# Reading a Helical Interface: A Two-Helix Binder on Penicillinase Repressor

## The surface being covered

The target is penicillinase repressor from Eubacteriales, a DNA-binding protein that keeps penicillin-resistance genes switched off. The patch covered by the binder is built mostly from target helices. Its greasy part includes Leu78, Thr82, Phe86, Leu97, Leu101, Leu115, Trp118 and Ile119. Around these sit positive charges (Lys15, Lys74, Lys75, Lys83, Lys122) and a smaller set of negative ones (Glu79, Asp111, Glu114).

Target sequence: MSISKIPQSELNVVKVIWKNNKPISSKEVISESQEKFGWKRTTTLTLLSKLVQKEFLSAKKIKLYTYYTALISKKTYLEFETKYFFTNIHENSLKSLITALHENNEITNEDLEELEQWIRNKEE

The binder is a 66-residue minibinder that meets this patch with two helices. In the starting design, helix 1 lays Phe18, Ile22, Leu25, Ala26 and Met29 over the target's Leu78 to Phe86 stretch, while Asp27, Asp30 and Asp33 pair with target lysines. Helix 2 brings Tyr53, Ile57, Phe58, Tyr60 and Leu61 to the target's leucines and Trp118.

Starting binder: NSSSLEGLSEEEREERLFNLLISMLADAMDAADTVFDETGDAKLADRVLGRGYKRAIFIYLRLRNQ

Here is the predicted structure of the unmutated complex.
């Protein structure tokens, strides 16, 4: 079993499922997706089918409705995405993150100086 | 039983510290996403994310430099 990066549209759908900690029907997913994203029923059903094919979800038909269960947790997917960033965007990934945080005023000039010093010491 | 980093090779220690960084960054992302889902406030969610990322980076670099 391997996790692949999924498009934002698929991620939006699986988030609906992750929020409910229990099997959720296609009717419920369609309703929430229409409310949150304005998507048509057919769009949501197509995305659910892709997520099942990619083994993010399992589907079980019970009488009139199909129910979906997440096979991959939100935490597991977020760790995959984060690791993918640092493994496949090799050099300066940490420096790039620090720079972005500084530009957004989340890291002060004093913080930046301290962090750069720690990075420089390791490289020596 | 609490010698988590003691006795590890340099490579094993680096791998554990990197995995800790990844876990902390993922936790920050999860927290920010939860804030956005509950409040709809993208700017608040971005601040939660930034503070979580800052904490994760500081912890990681501090431990790595020990």
């Amino acid at each position: 079993m391997s996790i692949s990066k999924i498009p934002q549209s698929e991620l939006n759908v699986v988030k609906v499922i992750w929020k409910n900690n229990k099997p959720i029907s296609s009717k419920e997913v369609i309703s929430e997706s229409q409310e949150k994203f304005g998507w048509k029923r057919t769009t949501t059903l197509t995305l659910l089918s892709k997520l099942v094919q990619k083994e993010f979800l399992s589907a079980k038909k019970i009488k009139l409705y199909t129910y979906y269960t997440a096979l991959i947790s939100k935490k597991t997917y977020l760790e995959f995405e984060t690791k993918y960033f640092f493994t496949n965007i090799h050099e300066n990934s940490l420096k790039s993150l620090i720079t972005a945080l500084h530009e957004n005023n989340e890291i002060t000039n004093e913080d930046l100086e301290e962090l750069e010093q720690w990075i420089r010491n390791k490289e020596e | 039983n609490s010698s988590s980093l003691e006795g590890l090779s340099e490579e094993e220690r680096e791998e554990r510290l990197f995995n800790l960084l990844i876990s902390m960054l993922a936790d920050a992302m999860d927290a920010a996403d939860t804030v956005f889902d509950e409040t709809g406030d993208a700017k608040l969610a971005d601040r939660v994310l930034g503070r979580g990322y800052k904490r994760a980076i500081f912890i990681y670099l501090r431990l790595r430099n020990q």

All structures and outcomes below are computed, and no experiment has confirmed any of them. Each mutant is compared with the incumbent, the best design so far, which at first is the starting design.

## The greasy faces of the two helices

The first mutant carries two changes in the middle of helix 1, Leu25 to Phe and Met29 to Arg. On the matter of this pair, predicted binding is essentially unaffected, and the incumbent stays. Leu25 packs against the target's Thr82 and Phe86; Phe25 keeps both and adds Leu97. Met29 rests on target Leu78; Arg29 still does, and gains a salt bridge with Glu81 and a hydrogen bond to Thr82. These extra contacts bring no predicted gain, and the contacts don't say why.

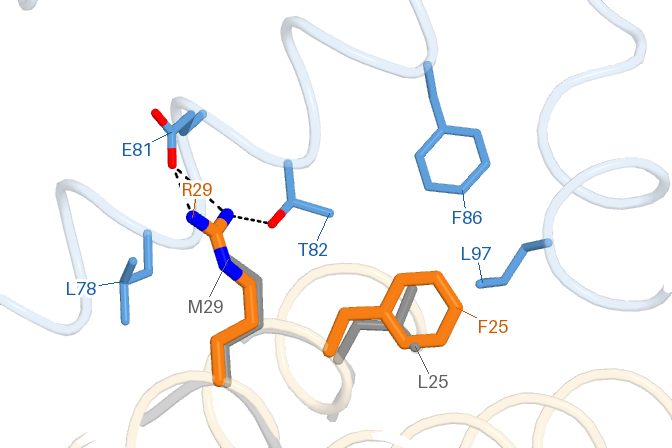
Close-up of Leu25 to Phe and Met29 to Arg, with old side chains gray, new ones orange, and the target's Leu78, Glu81, Thr82, Phe86 and Leu97 blue. Here and below, any dashes link polar atoms that lie close in one sampled model; a bond that most other predictions lack is treated as absent in the text.

The next mutant has one change in helix 2, Tyr53 to Leu. The sequence containing it is predicted to bind the target more loosely, so the incumbent stays. Tyr53 packs on the target's Leu97 and Leu101. For Leu53 the prediction offers no dependable placement, so its contacts cannot be compared. One plausible reason is size: leucine is smaller than tyrosine and has no aromatic ring to spread over the two target leucines.

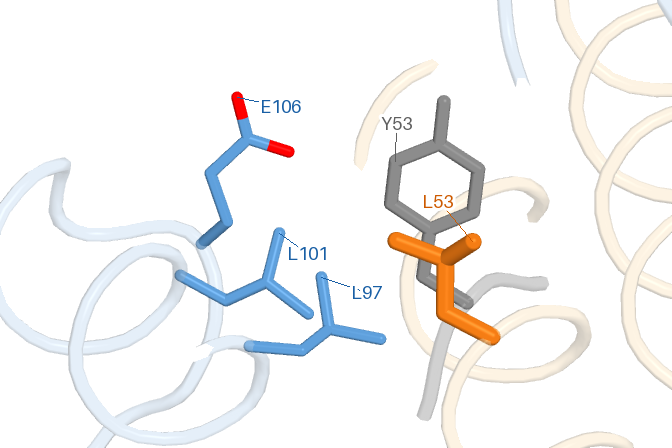
Close-up of Tyr53 to Leu beside the target's Leu97, Leu101 and Glu106.

Glu10 to Pro, near the start of helix 1, and Leu61 to Phe, near the end of helix 2: predicted binding holds steady versus the incumbent, which is kept. Residue 10 has no steady contact with the target before or after. Leu61 packs on target Trp118 and Ile119, and Phe61 extends this to Leu94 and Leu115. The backbone of binder Arg64 also gains a hydrogen bond to Lys122. Phenylalanine is probably tolerated because it is as greasy as the surface it meets.

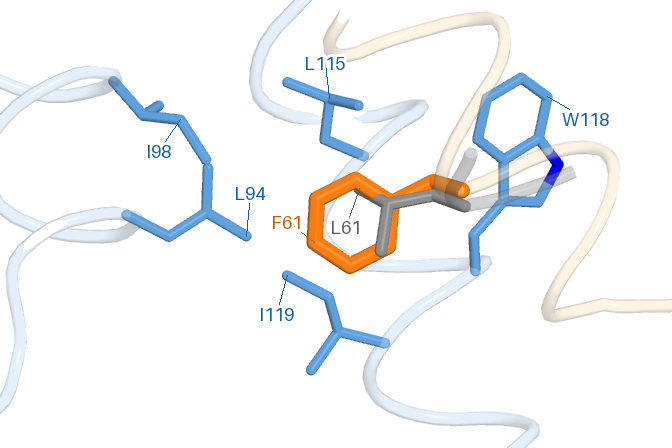
Close-up of Leu61 to Phe beside the target's Leu94, Ile98, Leu115, Trp118 and Ile119.

Position 25 returns with a single change, Leu25 to Pro. On this matter, predicted binding suffers badly, and the incumbent stays. Leu25 holds target Thr82 and Phe86 from the middle of helix 1, whereas Pro25 has no placement that can be trusted. Proline is a poor fit inside a helix, so the likely cost is to the helix itself, and with it to the neighbors that share this face.

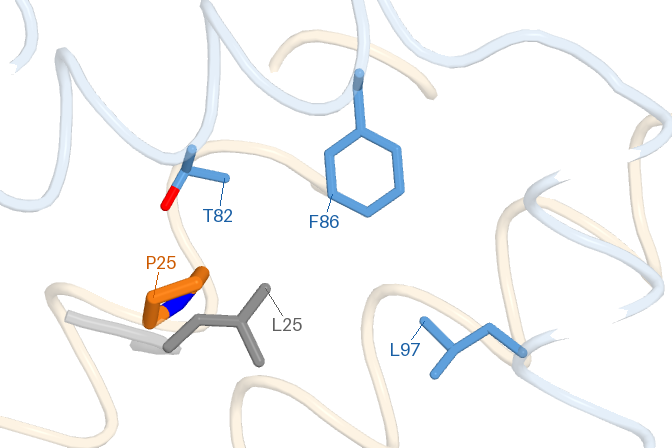
Close-up of Leu25 to Pro beside the target's Thr82, Phe86 and Leu97.

Another mutant pairs Met29 to Leu in helix 1 with Tyr60 to Val in helix 2. The sequence containing both is predicted to bind the target more tightly, and it becomes the new incumbent. Leu29 touches target Leu78 and Thr82 only lightly. Tyr60 packs on Leu94, while Val60 packs on Trp118. The whole pose shifts: Glu14 gains a hydrogen bond to Trp118, and Leu17 and Phe18 now pack on that tryptophan. In exchange, Lys54 loses its salt bridge with Asp111, and Phe58 its contact with Leu115. The fuller cover over Trp118 may explain the gain, but the two changes cannot be credited separately.

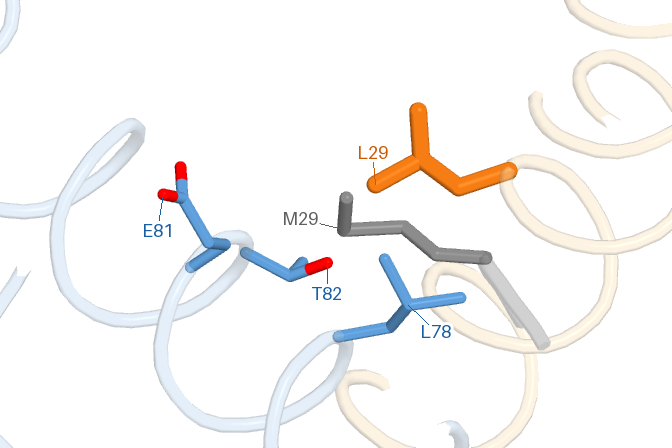
Close-up of Met29 to Leu beside the target's Leu78, Glu81 and Thr82.

## The charged edge and the start of helix 1

Asp30 to Lys in helix 1 and Tyr53 to Asn in helix 2: predicted binding deteriorates sharply versus the incumbent, which stays. Asp30 forms a salt bridge with the target's Lys74 and packs on Leu78; Tyr53 now packs on Phe86 and Leu101. Neither new side chain has a dependable placement. The likely trouble is charge at one site, where lysine would face lysine, and lost greasy surface at the other. The pair does not show which matters more.

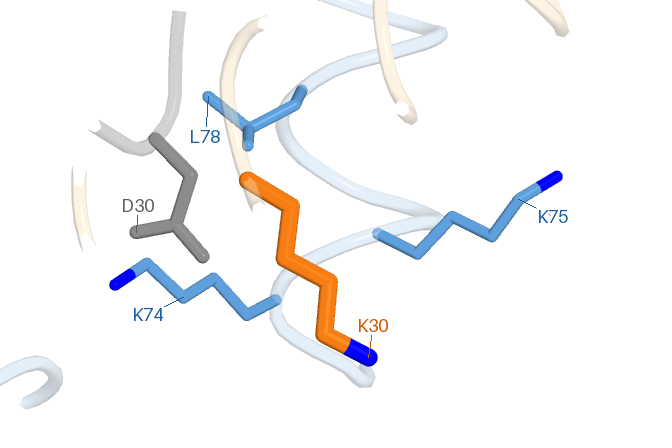
Close-up of Asp30 to Lys beside the target's Lys74, Lys75 and Leu78.

Toward the start of helix 1, a single change turns Phe18 to Trp. On this matter, predicted binding improves, and the mutant becomes the incumbent. Phe18 packs on the target's Trp118, Ile119 and Lys122. Trp18 keeps all three and adds Phe86, which Ile22 now also reaches, while Tyr53 lets go of it. A larger aromatic side chain probably covers more of this aromatic and greasy corner.

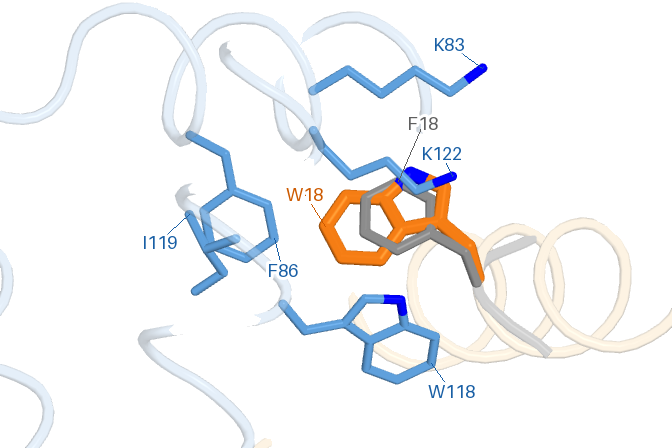
Close-up of Phe18 to Trp beside the target's Lys83, Phe86, Trp118, Ile119 and Lys122.

The same position changes again, Trp18 to Ile, together with Gly50 to Leu in helix 2. The sequence containing both is predicted to bind the target far more loosely, and the incumbent stays. Ile18 only grazes Phe86, and the contacts with Trp118, Ile119 and Lys122 are gone. Gly50 lightly touches Leu101, but Leu50 has no steady contact. Asp33 gains packing on Lys74, while Ile22 loses Phe86, Lys54 loses Leu101, and Asp37 loses its salt bridge with Lys15. Isoleucine is probably too small to replace tryptophan here, though the share owed to Leu50 is unknown.

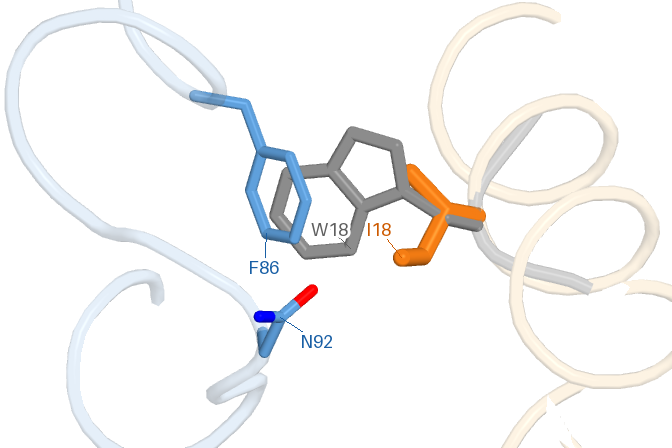
Close-up of Trp18 to Ile, with the old binder laid onto the new pose, beside the target's Phe86 and Asn92.

Lys43 to Glu, at the start of helix 2: predicted binding holds steady versus the incumbent, which is kept. The change reverses a charge, yet neither Lys43 nor Glu43 has a steady contact with the target. With no partner nearby, the charge probably has little to act on.

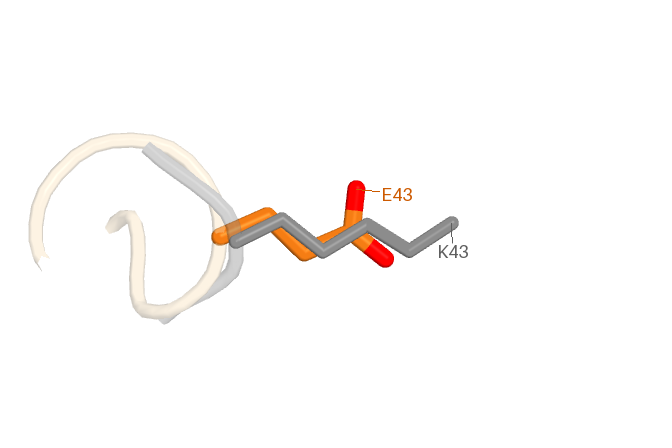
Close-up of Lys43 to Glu, with no target residue close enough to be drawn.

## The lysine clamp and the far end of helix 2

The next mutant combines Asp33 to Tyr in helix 1 with Lys54 to Ile in helix 2. On the matter of this pair, predicted binding suffers, and the incumbent stays. Asp33 bridges two target lysines, Lys15 and Lys74. Tyr33 instead packs on Leu78 and hydrogen-bonds to Glu81. Ile54 keeps Lys54's contacts with Leu101 and Ile107 and adds Asn105. Since position 54 loses no contact, the missing negative charge at 33 is the likelier cost, but the pair leaves this unproven.

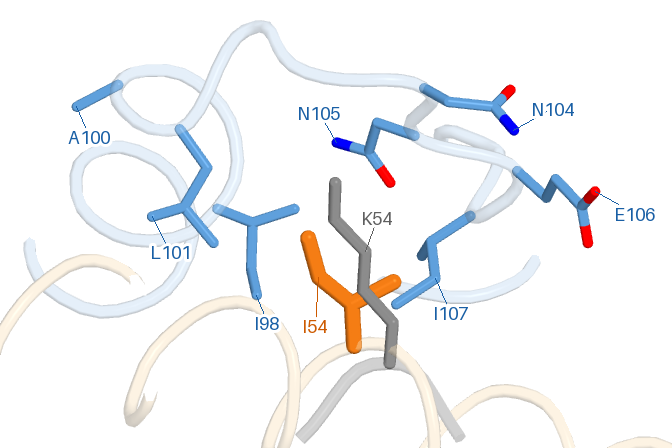
Close-up of Lys54 to Ile beside the target's Ile98, Ala100, Leu101, Asn104, Asn105, Glu106 and Ile107.

Ala26 to Tyr and Asp33 to Gln both fall in helix 1. The sequence containing them is predicted to bind the target far more loosely, so the incumbent stays. Ala26 sits close against the target's Lys75, Leu78 and Glu79, and Asp33 again holds Lys15 and Lys74. Neither replacement has a reliable placement. Tyrosine is much bulkier than alanine, and glutamine carries no charge for the lysines; either could be costly, and the effects are not separated.

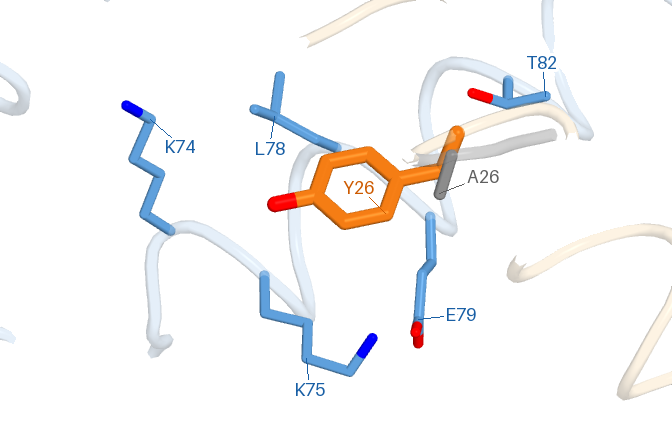
Close-up of Ala26 to Tyr beside the target's Lys74, Lys75, Leu78, Glu79 and Thr82.

Arg64 to Gln and Asn65 to Lys, at the end of helix 2: predicted binding deteriorates versus the incumbent, which stays. Arg64 forms a salt bridge with target Glu114 and packs on it and on Trp118; Gln64 just brushes Trp118. Asn65 has a hydrogen bond to Glu114, while Lys65 makes only slight contact. Ile22, Lys54 and Leu61 also lose their holds on Phe86, Leu101 and Trp118. The lost charge pair at 64 is a reasonable suspect, though the two changes come together.

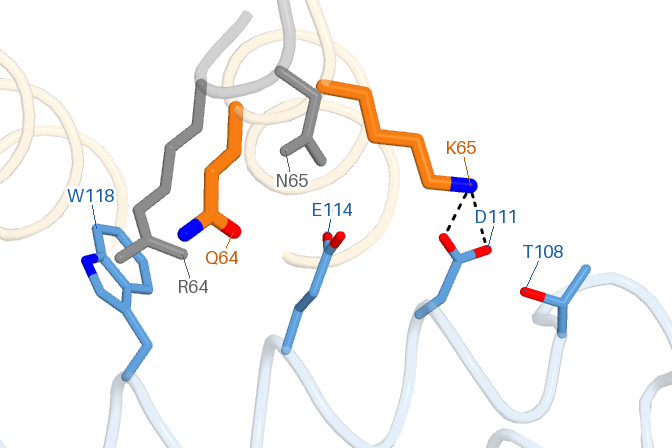
Close-up of Arg64 to Gln and Asn65 to Lys beside the target's Thr108, Asp111, Glu114 and Trp118.

## Back to the center of the interface

Position 29 now goes from Leu to Gln, alone. On this matter, predicted binding suffers severely, and the incumbent stays. Oddly, Gln29 packs on target Leu78 more firmly than Leu29 does, though Thr82 is lost, as is the distant salt bridge between Asp37 and Lys15. The contacts explain little of so large a drop. Glutamine's polarity beside a leucine may contribute.

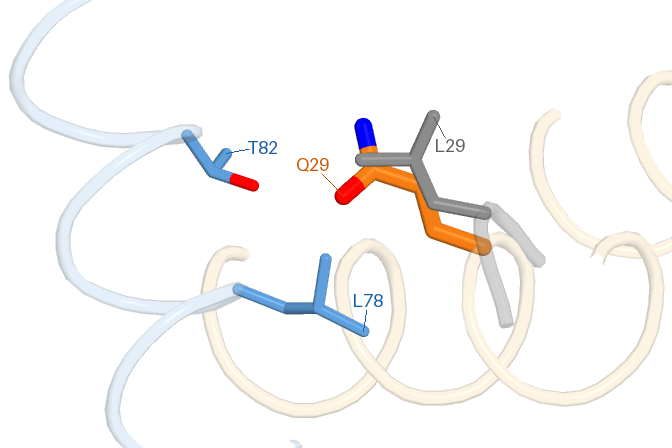
Close-up of Leu29 to Gln beside the target's Leu78 and Thr82.

Ala26 to Met in helix 1 comes with Arg64 to Met in helix 2. The sequence containing both is predicted to bind the target far more loosely, and the incumbent stays. Ala26 lies against Lys75, Leu78 and Glu79, and Arg64 pairs with Glu114, but neither methionine has a placement worth trusting. Methionine is larger than alanine and, unlike arginine, has no charge to offer Glu114. Either loss could matter, and nothing here divides the blame.

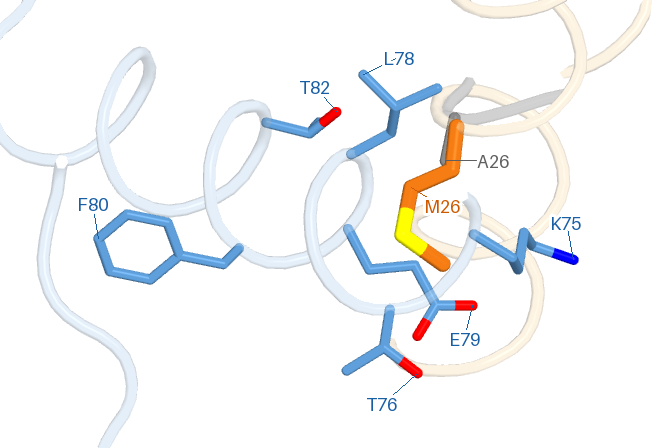
Close-up of Ala26 to Met, with the mutant laid onto the earlier design's pose, beside the target's Lys75, Thr76, Leu78, Glu79, Phe80 and Thr82.

Leu61 to Gln, near the end of helix 2: predicted binding deteriorates versus the incumbent, which stays. Leu61 packs on the target's Asp111, Glu114 and Trp118. Gln61 has only faint contact with Asp111, Glu114 and Leu115, and Trp118 is left without it. Trp18 also loses Phe86, and Asn65 its hydrogen bond to Glu114. A polar side chain is probably a weak substitute for a greasy one against tryptophan.

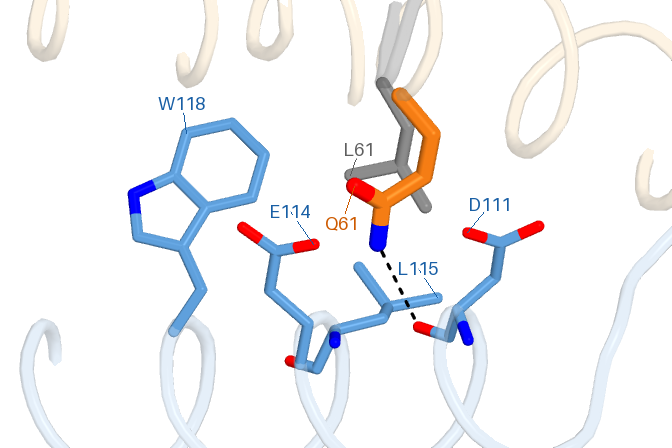
Close-up of Leu61 to Gln beside the target's Asp111, Glu114, Leu115 and Trp118.

A further mutant joins Leu25 to Phe in helix 1 with Lys54 to His in helix 2. On the matter of this pair, predicted binding improves by a large margin, and the mutant becomes the incumbent. Phe25 packs on the same Thr82 and Phe86 as Leu25 does. Lys54 packs on Leu101 and Ile107; His54 gives up Leu101, keeps Ile107, and adds Asn104 and Glu106, with a hydrogen bond to Asn104. Leu21 also gains Phe86. The new polar contact at 54 may help, but the credit belongs to the pair.

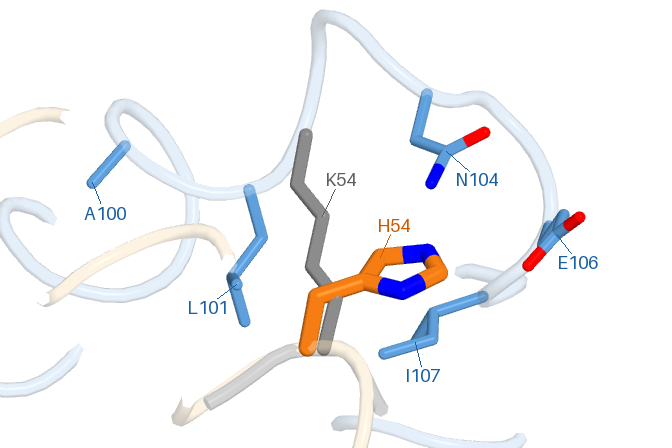
Close-up of Lys54 to His beside the target's Ala100, Leu101, Asn104, Glu106 and Ile107.

## The resulting interface

That mutant is the best design overall. It differs from the start by Phe18 to Trp, Leu25 to Phe, Met29 to Leu, Lys54 to His and Tyr60 to Val, and its predicted binding is far stronger.

Final binder: NSSSLEGLSEEEREERLWNLLISMFADALDAADTVFDETGDAKLADRVLGRGYHRAIFIVLRLRNQ

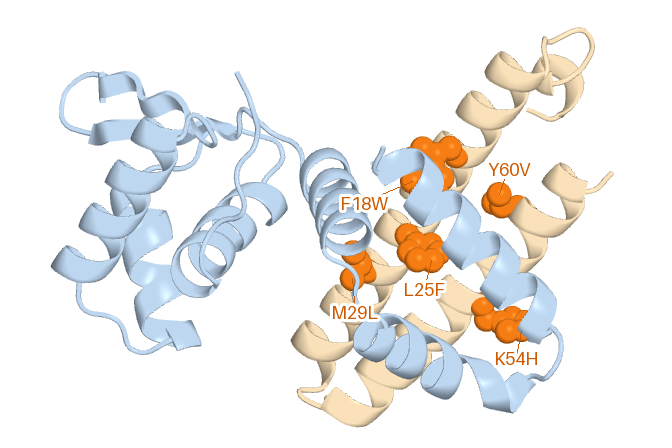
The whole final complex, target pale blue and binder pale orange, with the side chains that differ from the start as orange spheres.

## What this target wants from a binder

The predictions favor a broad greasy face centered on the target's Phe86 and Trp118. Position 18 is the clearest case: tryptophan alone improves on phenylalanine, while isoleucine, tested beside another change, goes with a large loss. Position 61 favors a greasy side chain; leucine serves, phenylalanine is tolerated in a pair, and glutamine alone is worse. At 53, tyrosine is favored over leucine, and asparagine appears only in a failing pair.

In the middle of helix 1, position 25 favors leucine or phenylalanine and should avoid proline. Phenylalanine's benefit is uncertain, since one pair containing it is neutral and another much better. Position 29 favors leucine in the later pose, where glutamine costs a great deal; arginine is merely tolerated in a pair on the starting design. Position 26 probably needs to stay small, as both larger replacements sit in strongly weakened pairs.

Around this core, charges should oppose those of the target. Aspartates at 30 and 33 suit Lys15 and Lys74, and arginine at 64 suits Glu114. Every mutant that removes one of these charges is predicted to be worse, but always alongside a second change. At 54, histidine looks promising next to Asn104, with its own share still unmeasured. Position 43, which has no steady contact with the target, offers little to gain or lose.